User: The target is a bacterial virulence factor domain-containing protein: MKLTSIYWRDIPAQVVGKQGRQRCKQELEPRFQQAIDRAAMRAGRGSSAAYLEDWRRETELLEGDLEQLVRERARALERRFPPAELERVVKAGGRAGASAR

The starting antibody Fv, numbered sequentially along each chain, is: VH: EVQLVESGGGLVQPGGSLRLSCAASGFTFSSSYMNWVRQAPGKGLEWVGEIKNKYYLYTTHYAESVKGRFTISRDDSKNSLYLQMNSLKTEDTAVYYCAREPDTNGEVVREGDYDAPWGQGTTVTVSS VL: DIVMTQTPLSLSVTPGQPASISCKSSQSLLGPDGYYYLNWVLQKPGQSPQRLIYEASNRASGVPDRFSGSGSGTDFTLKISRVEAEDVGVYYCMQSVLLRTFGQGTKLEIK

The two are predicted to dock like this:
């Protein structure tokens, strides 16, 4: 199966798992989309075209339960970005630098 | 079996108000995002707005043509979607459909989830 | 808003012949997950709309394989390899990458 972590710049937004014709999507907690919106405004990337250009994906090939892997990765991403860290990335326009993955 | 049944349409004068309902069954309504779509007589389909689920605090978005006049709400305990229409205009005359967003957060989406029917719609006529 | 432009707006086709409908968007329909969020919807006479194609090229359940969708970026096509009498209706493309926008519709009739 494929497990894809989806970011706007360096801010995570959701995790998508795909196995054959099945797909599972887990959006992160609402604070992440709110952070993306704020970061895009700060970076001057609020127009529809500019905003859409900054999405990026990290894909892995894994074996396991589709729903379980998606949820576990979503929770892991949420734990990497507690409120203080997420705020720091927002103020940097969505760029976390070398120490944030 | 997924079913969506719209109701509450009728004849109303410009400036009036009307509230539409959509009764849902056959899927997990509370986790689904929902849409309203309309079709004026002899015209194409026009998206009206969306409402997200409880996890996203029931956030709504609207087409510019209805923003400020229409309000989408839902009652997950009744599997019901609502459209409150205020300050109605003659260009709001249309058949109104409710539609389910097939991509459900946190659940497995299968190809059959894209088969969800639209209801038969409910007709709103705004005429002086 | 993302503008969706369909061509042609009307088709008259002899049964058994192919048909092709173009849909162009004002912006890329590439979603955050790397899929194109382009749908094709059919409204048969006197009926409610129903989805034919999702993610640009995936047929909905029960849709005959004579229907095919293709495209990427801003340019998308619906093809019907052999039109049948039951295919009569209005075909809409709809983007769902940024809210929702429909094309104008393409009316398909039998000659």
């Amino acid at each position: 199966m494929k497990l894809t972590s989806i970011y706007w710049r360096d801010i995570p937004a959701q995790v998508v798992g795909k196995q054959g014709r099945q797909r599972c999507k887990q959006e992160l907690e609402p604070r992440f989309q709110q952070a993306i919106d704020r970061a895009a405004m700060r970076a001057g990337r609020g127009s529809s075209a500019a905003y859409l250009e900054d999405w990026r994906r990290e894909t892995e090939l894994l074996e396991g339960d589709l729903e379980q892997l998606v949820r576990e990765r979503a929770r892991a991403l949420e734990r990497r970005f507690p409120p203080a860290e997420l705020e720091r990335v927002v103020k940097a326009g969505g760029r976390a630098g070398a120490s944030a993955r | 079996e997924v079913q969506l049944v719209e109701s509450g349409g009728g004849l109303v004068q410009p400036g009036g108000s009307l509230r539409l309902s959509c009764a849902a069954s056959g899927f997990t309504f509370s986790s689904s995002y929902m849409n309203w779509v309309r079709q004026a007589p002899g015209k194409g389909l026009e998206w009206v707005g969306e409402i997200k689920n409880k996890y996203y605090l029931y956030t709504t978005h609207y087409a510019e043509s209805v923003k400020g006049r229409f309000t989408i709400s839902r009652d997950d305990s009744k599997n019901s979607l609502y459209l409150q229409m205020n300050s109605l205009k003659t260009e709001d005359t249309a058949v109104y459909y409710c539609a389910r967003e097939p991509d459900t957060n946190g659940e497995v989406v299968r190809e059959g989830d894209y088969d969800a029917p639209w209801g038969q719609g409910t007709t709103v006529t705004v005429s002086s | 808003d993302i503008v969706m432009t369909q061509t042609p707006l009307s088709l008259s086709v002899t049964p058994g012949q192919p048909a092709s409908i173009s849909c162009k968007s004002s912006q890329s329909l590439l979603g955050p997950d790397g899929y194109y969020y382009l749908n094709w919807v059919l409204q048969k006479p006197g009926q409610s709309p129903q989805r034919l194609i999702y993610e640009a090229s995936n047929r909905a359940s029960g849709v005959p394989d004579r229907f095919s969708g293709s495209g990427s970026g801003t340019d998308f096509t619906l093809k019907i390899s052999r039109v049948e009498a039951e295919d009569v209706g209005v075909y809409y493309c709809m983007q769902s990458v940024l809210l929702r926008t429909f094309g104008q519709g393409t009316k398909l009739e039998i000659k």

How does it sit?

Model: All structures and binding effects here are computed, not measured. The third heavy-chain loop lies along a target strand, where heavy-chain Gly106 and Val109 form backbone hydrogen bonds with target Lys25 and Arg23. Acidic antibody side chains pair with target Arg21 and Arg23, heavy-chain tyrosines gather near target Glu27, and light-chain Pro32 rests on target Trp55.

User: Would swapping heavy-chain glycine 106 to aspartate and valine 108 to histidine leave binding unaffected?

Model: No, predicted binding drops. Originally, the glycine bonds to target Lys25 and Arg71, while the valine nestles against target Gln22, Leu66 and Glu67. The mutant cannot be placed reliably, and neither swap can be singled out.

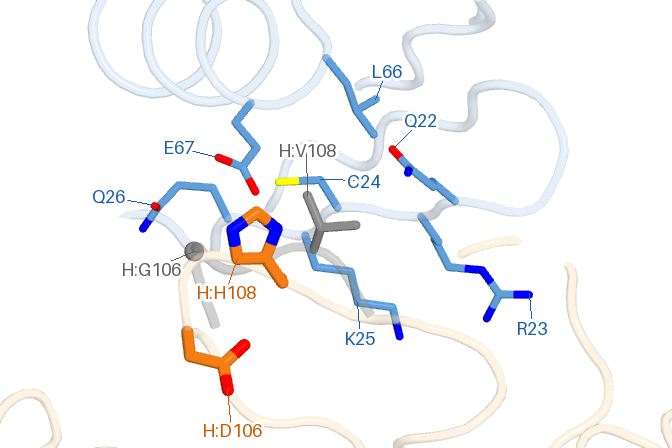
Heavy-chain glycine 106 to aspartate and valine 108 to histidine near target Gln22, Lys25 and Leu66, with old side chains gray, new ones orange and target residues blue. The close-ups each come from a single predicted structure, whose polar contacts are dashed; some don't hold up in repeat predictions, and the text doesn't count them.

User: Does the antibody bind better with heavy-chain glutamate 107 to glutamine?

Model: No, the prediction is about the same. Both side chains only graze the target strand, suggesting that this charge matters little.

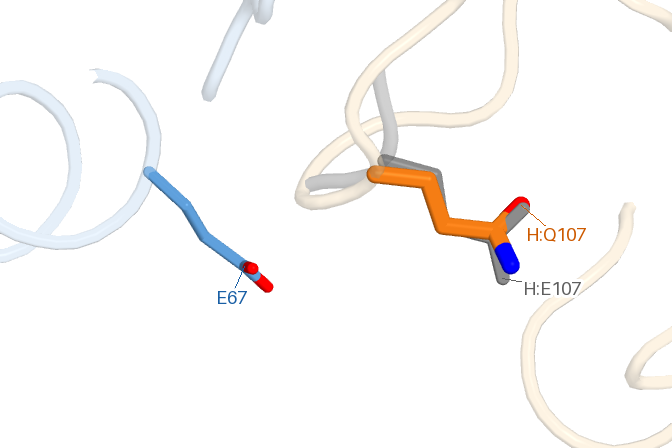
Heavy-chain glutamate 107 to glutamine, beside target Glu67.

User: Do heavy-chain valine 109 to threonine and light-chain proline 32 to methionine improve or spoil binding?

Model: Neither, by prediction. Threonine keeps the backbone bond to target Arg23, which needs no particular side-chain group. Methionine retains proline's contacts with target Trp55 and Arg57 and also reaches target Ile6, without net benefit to the mutant.

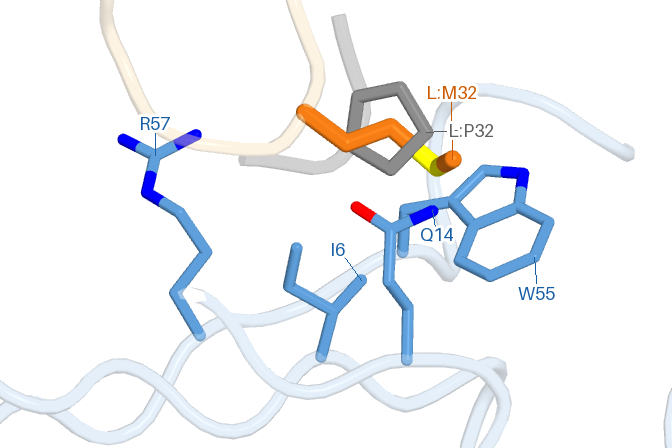
Light-chain proline 32 to methionine, with target Ile6, Trp55 and Arg57.

User: Is heavy-chain glycine 106 to aspartate with light-chain glutamate 55 to aspartate a gain or a loss?

Model: A predicted loss, with no dependable placement. The shorter light-chain acid might miss glutamate's salt bridge to target Arg23. However, both mutants carrying heavy-chain Asp106 fare worse, hinting that it disturbs the backbone pairing.

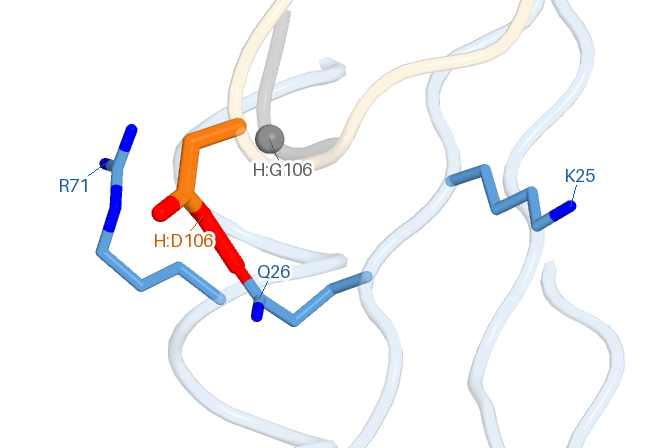
Heavy-chain glycine 106 to aspartate, with target Lys25, Gln26 and Arg71.

User: What's the verdict on heavy-chain threonine 104 to valine and light-chain leucine 30 to glycine?

Model: No real change is predicted. Valine brushes target Lys25 as threonine does, and glycine gives up only a faint touch on target Arg57. Heavy-chain Tyr33 and Tyr55 lose hydrogen bonds to the target at no evident cost.

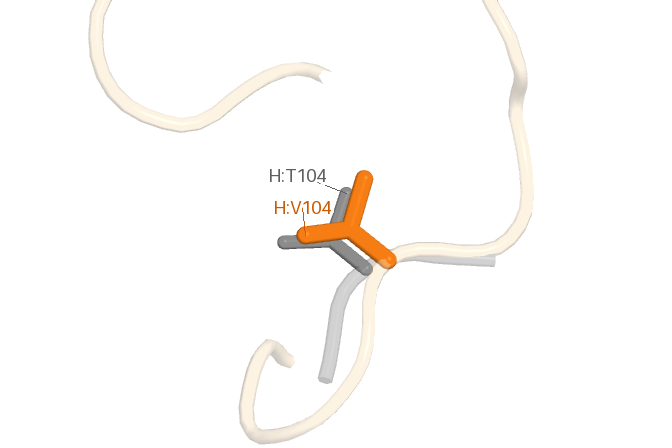
Heavy-chain threonine 104 to valine, with no target residue close enough to draw.

User: Are heavy-chain tyrosine 114 to tryptophan and light-chain proline 32 to valine likely to hurt?

Model: No, they are predicted to help, and this mutant replaces the start as the best design so far. Tryptophan loses tyrosine's hydrogen bond to target Arg23. Valine keeps proline's contacts and adds hydrophobic packing against target Ile6, while heavy-chain Asp103 gains a salt bridge to target Lys25. The methionine mutant also reaches that isoleucine without a gain, so the cause remains unclear.

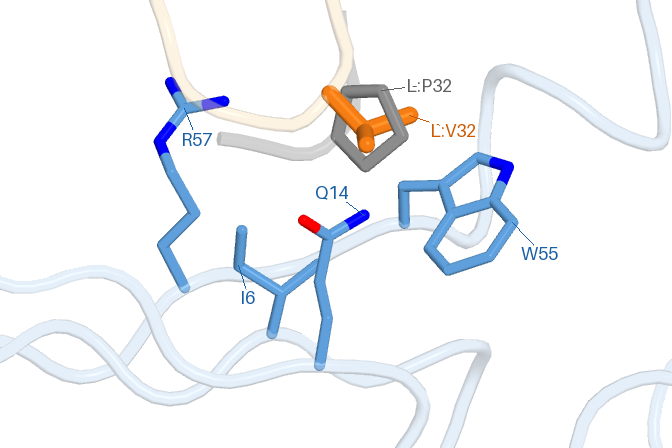
Light-chain proline 32 to valine, with target Ile6, Trp55 and Arg57.

User: Would heavy-chain glutamate 111 to tyrosine and light-chain aspartate 33 to leucine leave binding unaffected?

Model: No, predicted binding falls sharply, and the new contacts are uncertain. The glutamate lies against target Arg21, and the aspartate skirts target Arg23 and Arg57. Removing both acids plausibly spoils the charge match with this basic surface.

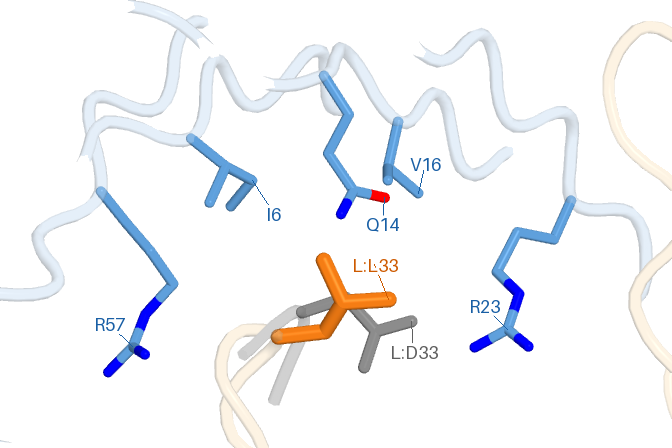
Light-chain aspartate 33 to leucine, with target Val16, Arg23 and Arg57.

User: Is binding better with light-chain tyrosine 35 to glycine?

Model: No, it is modelled as about the same. The ring's packing against target Lys18 and Arg23 disappears, but light-chain Asp33 and Tyr37 form new polar contacts with that arginine, perhaps compensating.

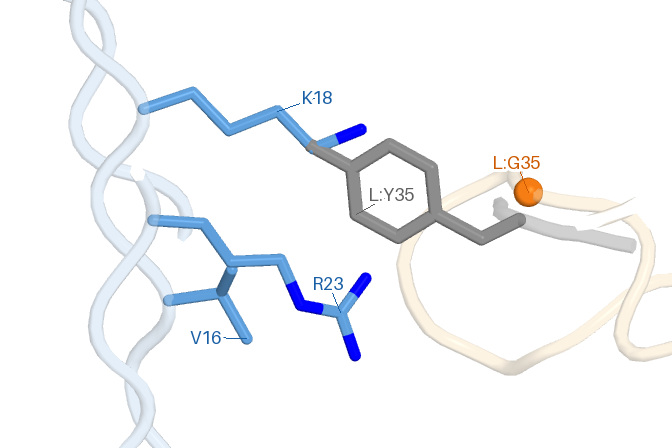
Light-chain tyrosine 35 to glycine, with target Val16, Lys18 and Arg23.

User: Do heavy-chain glycine 106 to valine and arginine 110 to histidine improve or spoil binding?

Model: They are predicted to spoil it badly, leaving no trustworthy arrangement. Beforehand, the glycine pairs with the backbone of target Lys25 and the arginine leans on target Gln22. Such close pairing may leave no room for valine or aspartate, although the glycine is never swapped alone.

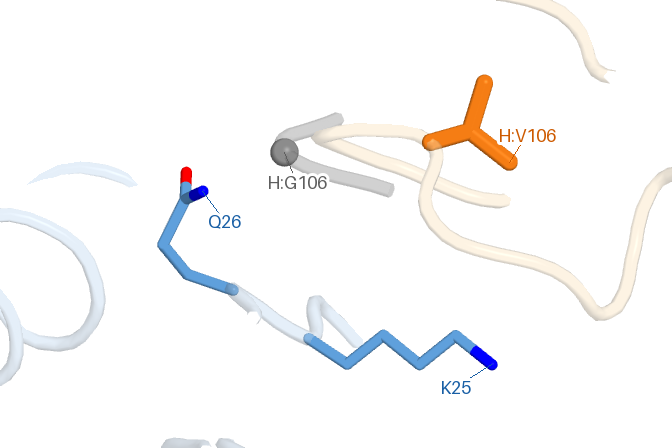
Heavy-chain glycine 106 to valine, overlaid on the earlier design's pose beside target Lys25 and Gln26.

User: Is heavy-chain tyrosine 56 to asparagine with light-chain tyrosine 35 to asparagine a gain or a loss?

Model: A wash, in the prediction. The heavy-chain swap loses a glancing contact with target Glu27, and the light-chain swap loosens packing against target Lys18 and Arg23. Neither ring seems essential.

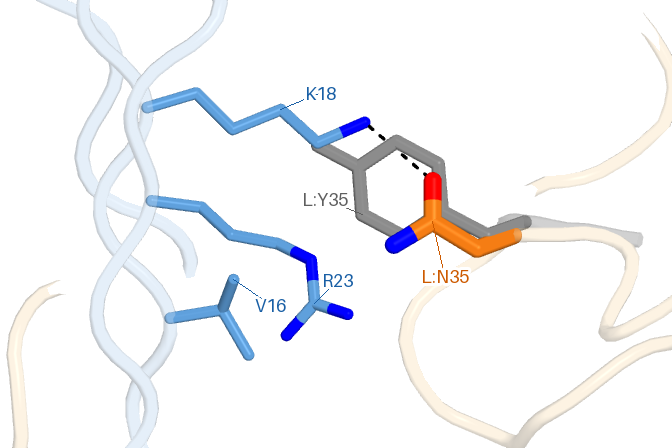
Light-chain tyrosine 35 to asparagine, with target Val16, Lys18 and Arg23.

User: What's the verdict on light-chain glycine 34 to aspartate?

Model: Indifferent: computed binding hardly moves. A marginal contact with target Arg57 becomes packing and a salt bridge. The cost of stripping water from those charges may cancel their attraction.

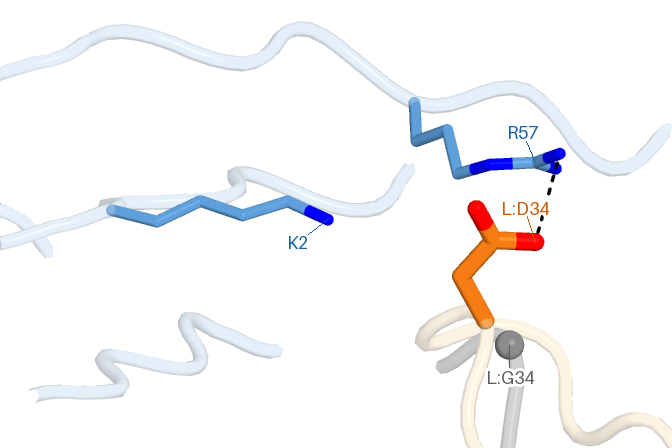
Light-chain glycine 34 to aspartate, with target Lys2 and Arg57.

User: Are light-chain glycine 34 to arginine and tyrosine 37 to tryptophan likely to hurt?

Model: Yes, weaker binding is expected. Tryptophan sits more closely against target Arg23 than tyrosine does, but the new arginine presses a positive charge against target Arg57. Repulsion is a plausible cause, since aspartate is tolerated there.

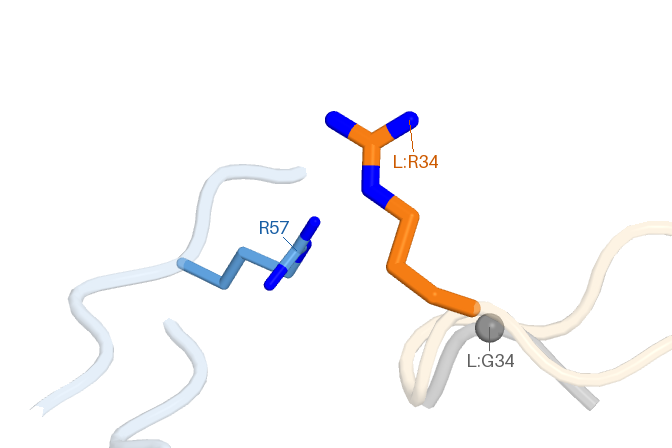
Light-chain glycine 34 to arginine, beside target Arg57.

User: Would heavy-chain tyrosine 56 to lysine leave binding unaffected?

Model: No, predicted binding rises, making this the best design so far. Where tyrosine only skims target Glu27, lysine forms a salt bridge. This swap stands alone, and the mutant with neutral asparagine here shows no gain, so a long, positive side chain probably makes the difference.

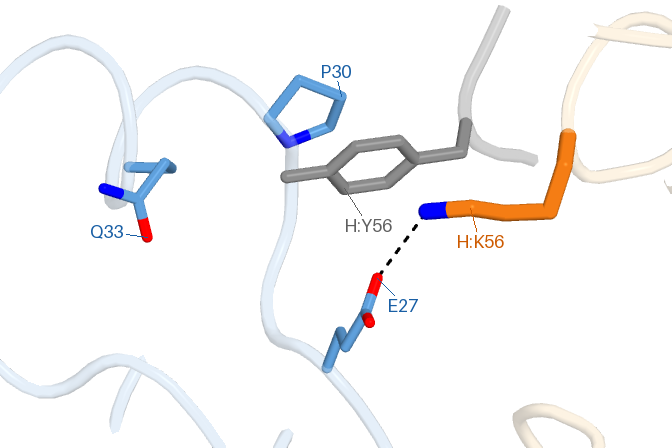
Heavy-chain tyrosine 56 to lysine, with target Glu27, Pro30 and Gln33.

User: Is binding better with heavy-chain tyrosine 55 to arginine and light-chain valine 32 back to proline?

Model: Yes, it is predicted to be better, and both swaps carry forward. The tyrosine has no stable contact by now, whereas arginine joins heavy-chain Lys56 in pairing with target Glu27. Proline lets go of target Ile6 but holds target Trp55 and Arg57. Elsewhere, heavy-chain Asp103 loses its salt bridges, and heavy-chain Glu111 trades one with target Arg21 for one with target Lys18. The arginine's charge pairing may explain the gain, but it is not isolated.

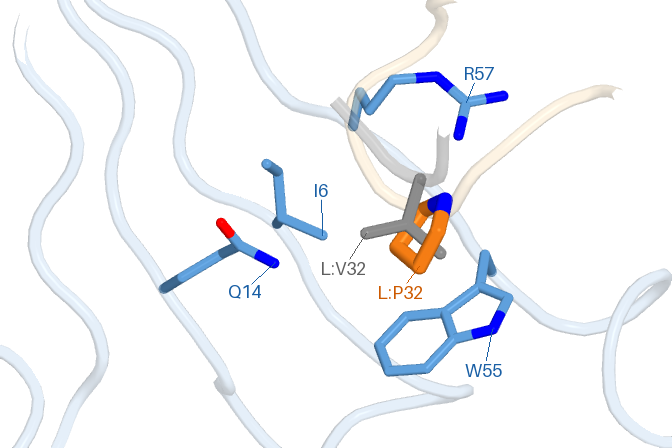
Light-chain valine 32 to proline, with target Ile6, Trp55 and Arg57.

User: Do heavy-chain asparagine 105 to leucine and light-chain glutamine 27 to leucine improve or spoil binding?

Model: They spoil predicted binding severely. The heavy-chain leucine still lies against target Glu27 but cannot make asparagine's hydrogen bond to its backbone. The light-chain leucine turns a slight touch on target Ala49 into packing. The missing bond is the likelier cause, though either swap could contribute.

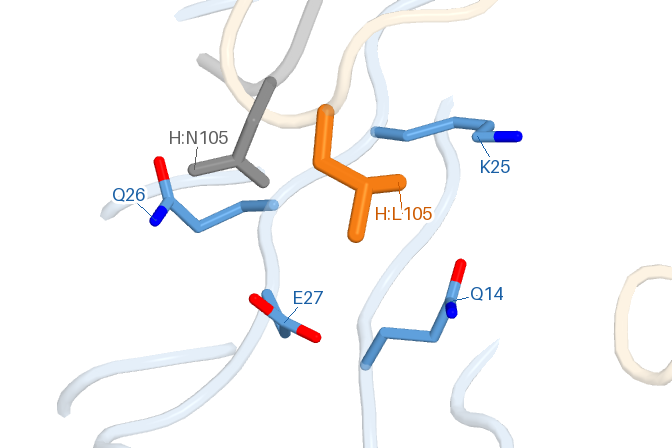
Heavy-chain asparagine 105 to leucine, with target Lys25, Gln26 and Glu27.

User: Is heavy-chain arginine 55 to histidine with light-chain leucine 98 to tyrosine a gain or a loss?

Model: A large predicted loss. Histidine, shorter and mostly neutral, drops the salt bridge to target Glu27, while tyrosine loses leucine's packing against target Ser48. Heavy-chain Asp103 regains its salt bridges without rescuing the mutant.

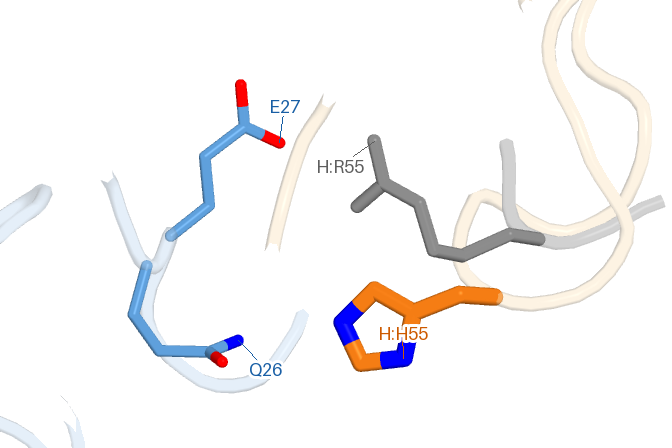
Heavy-chain arginine 55 to histidine, with target Gln26 and Glu27.

User: What's the verdict on light-chain proline 32 to serine and valine 97 to glycine?

Model: Unfavorable: weaker predicted binding. Serine still meets target Trp55 and bonds to target Gln14, but the backbone bond to target Arg57 is gone. Glycine loses a light touch on target Leu52. Heavy-chain Glu111 also loses its salt bridge to target Arg23, and light-chain Leu98 its packing, so the damage may be spread out.

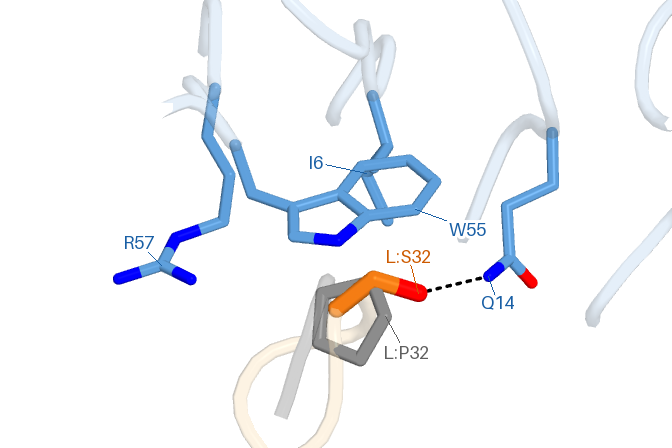
Light-chain proline 32 to serine, with target Gln14, Trp55 and Arg57.

User: Which design comes out best overall?

Model: The one combining heavy-chain tyrosine 55 to arginine, tyrosine 56 to lysine and tyrosine 114 to tryptophan with the original light chain. It is predicted to bind far better than the start, with a confidently modelled interface.

Its sequence is: VH: EVQLVESGGGLVQPGGSLRLSCAASGFTFSSSYMNWVRQAPGKGLEWVGEIKNKRKLYTTHYAESVKGRFTISRDDSKNSLYLQMNSLKTEDTAVYYCAREPDTNGEVVREGDWDAPWGQGTTVTVSS VL: DIVMTQTPLSLSVTPGQPASISCKSSQSLLGPDGYYYLNWVLQKPGQSPQRLIYEASNRASGVPDRFSGSGSGTDFTLKISRVEAEDVGVYYCMQSVLLRTFGQGTKLEIK

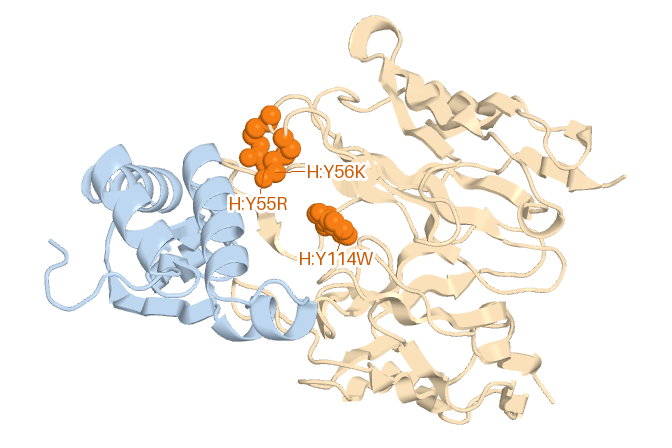
The whole final complex, with the target pale blue, the antibody pale orange and side chains that differ from the start as orange spheres.

User: What does this target want from a binder?

Model: The predictions favor a heavy-chain loop paired with the target's strand backbone, with tiny Gly106, hydrogen-bonding Asn105 and compact, hydrophobic Val108. They also favor matching charges locally: long, positive side chains at heavy-chain 55 and 56 for target Glu27, and acids at heavy-chain 111 and light-chain 55 for the basic patch around target Arg23. Nonpolar light-chain residues complete the fit, with proline or valine at 32 against target Trp55 and leucine at 98 against target Ser48.

They argue against enlarging heavy-chain Gly106, making heavy-chain Asn105 hydrophobic, removing acids near the target's arginines, or placing a positive charge beside target Arg57, although each of these warnings rests on paired swaps.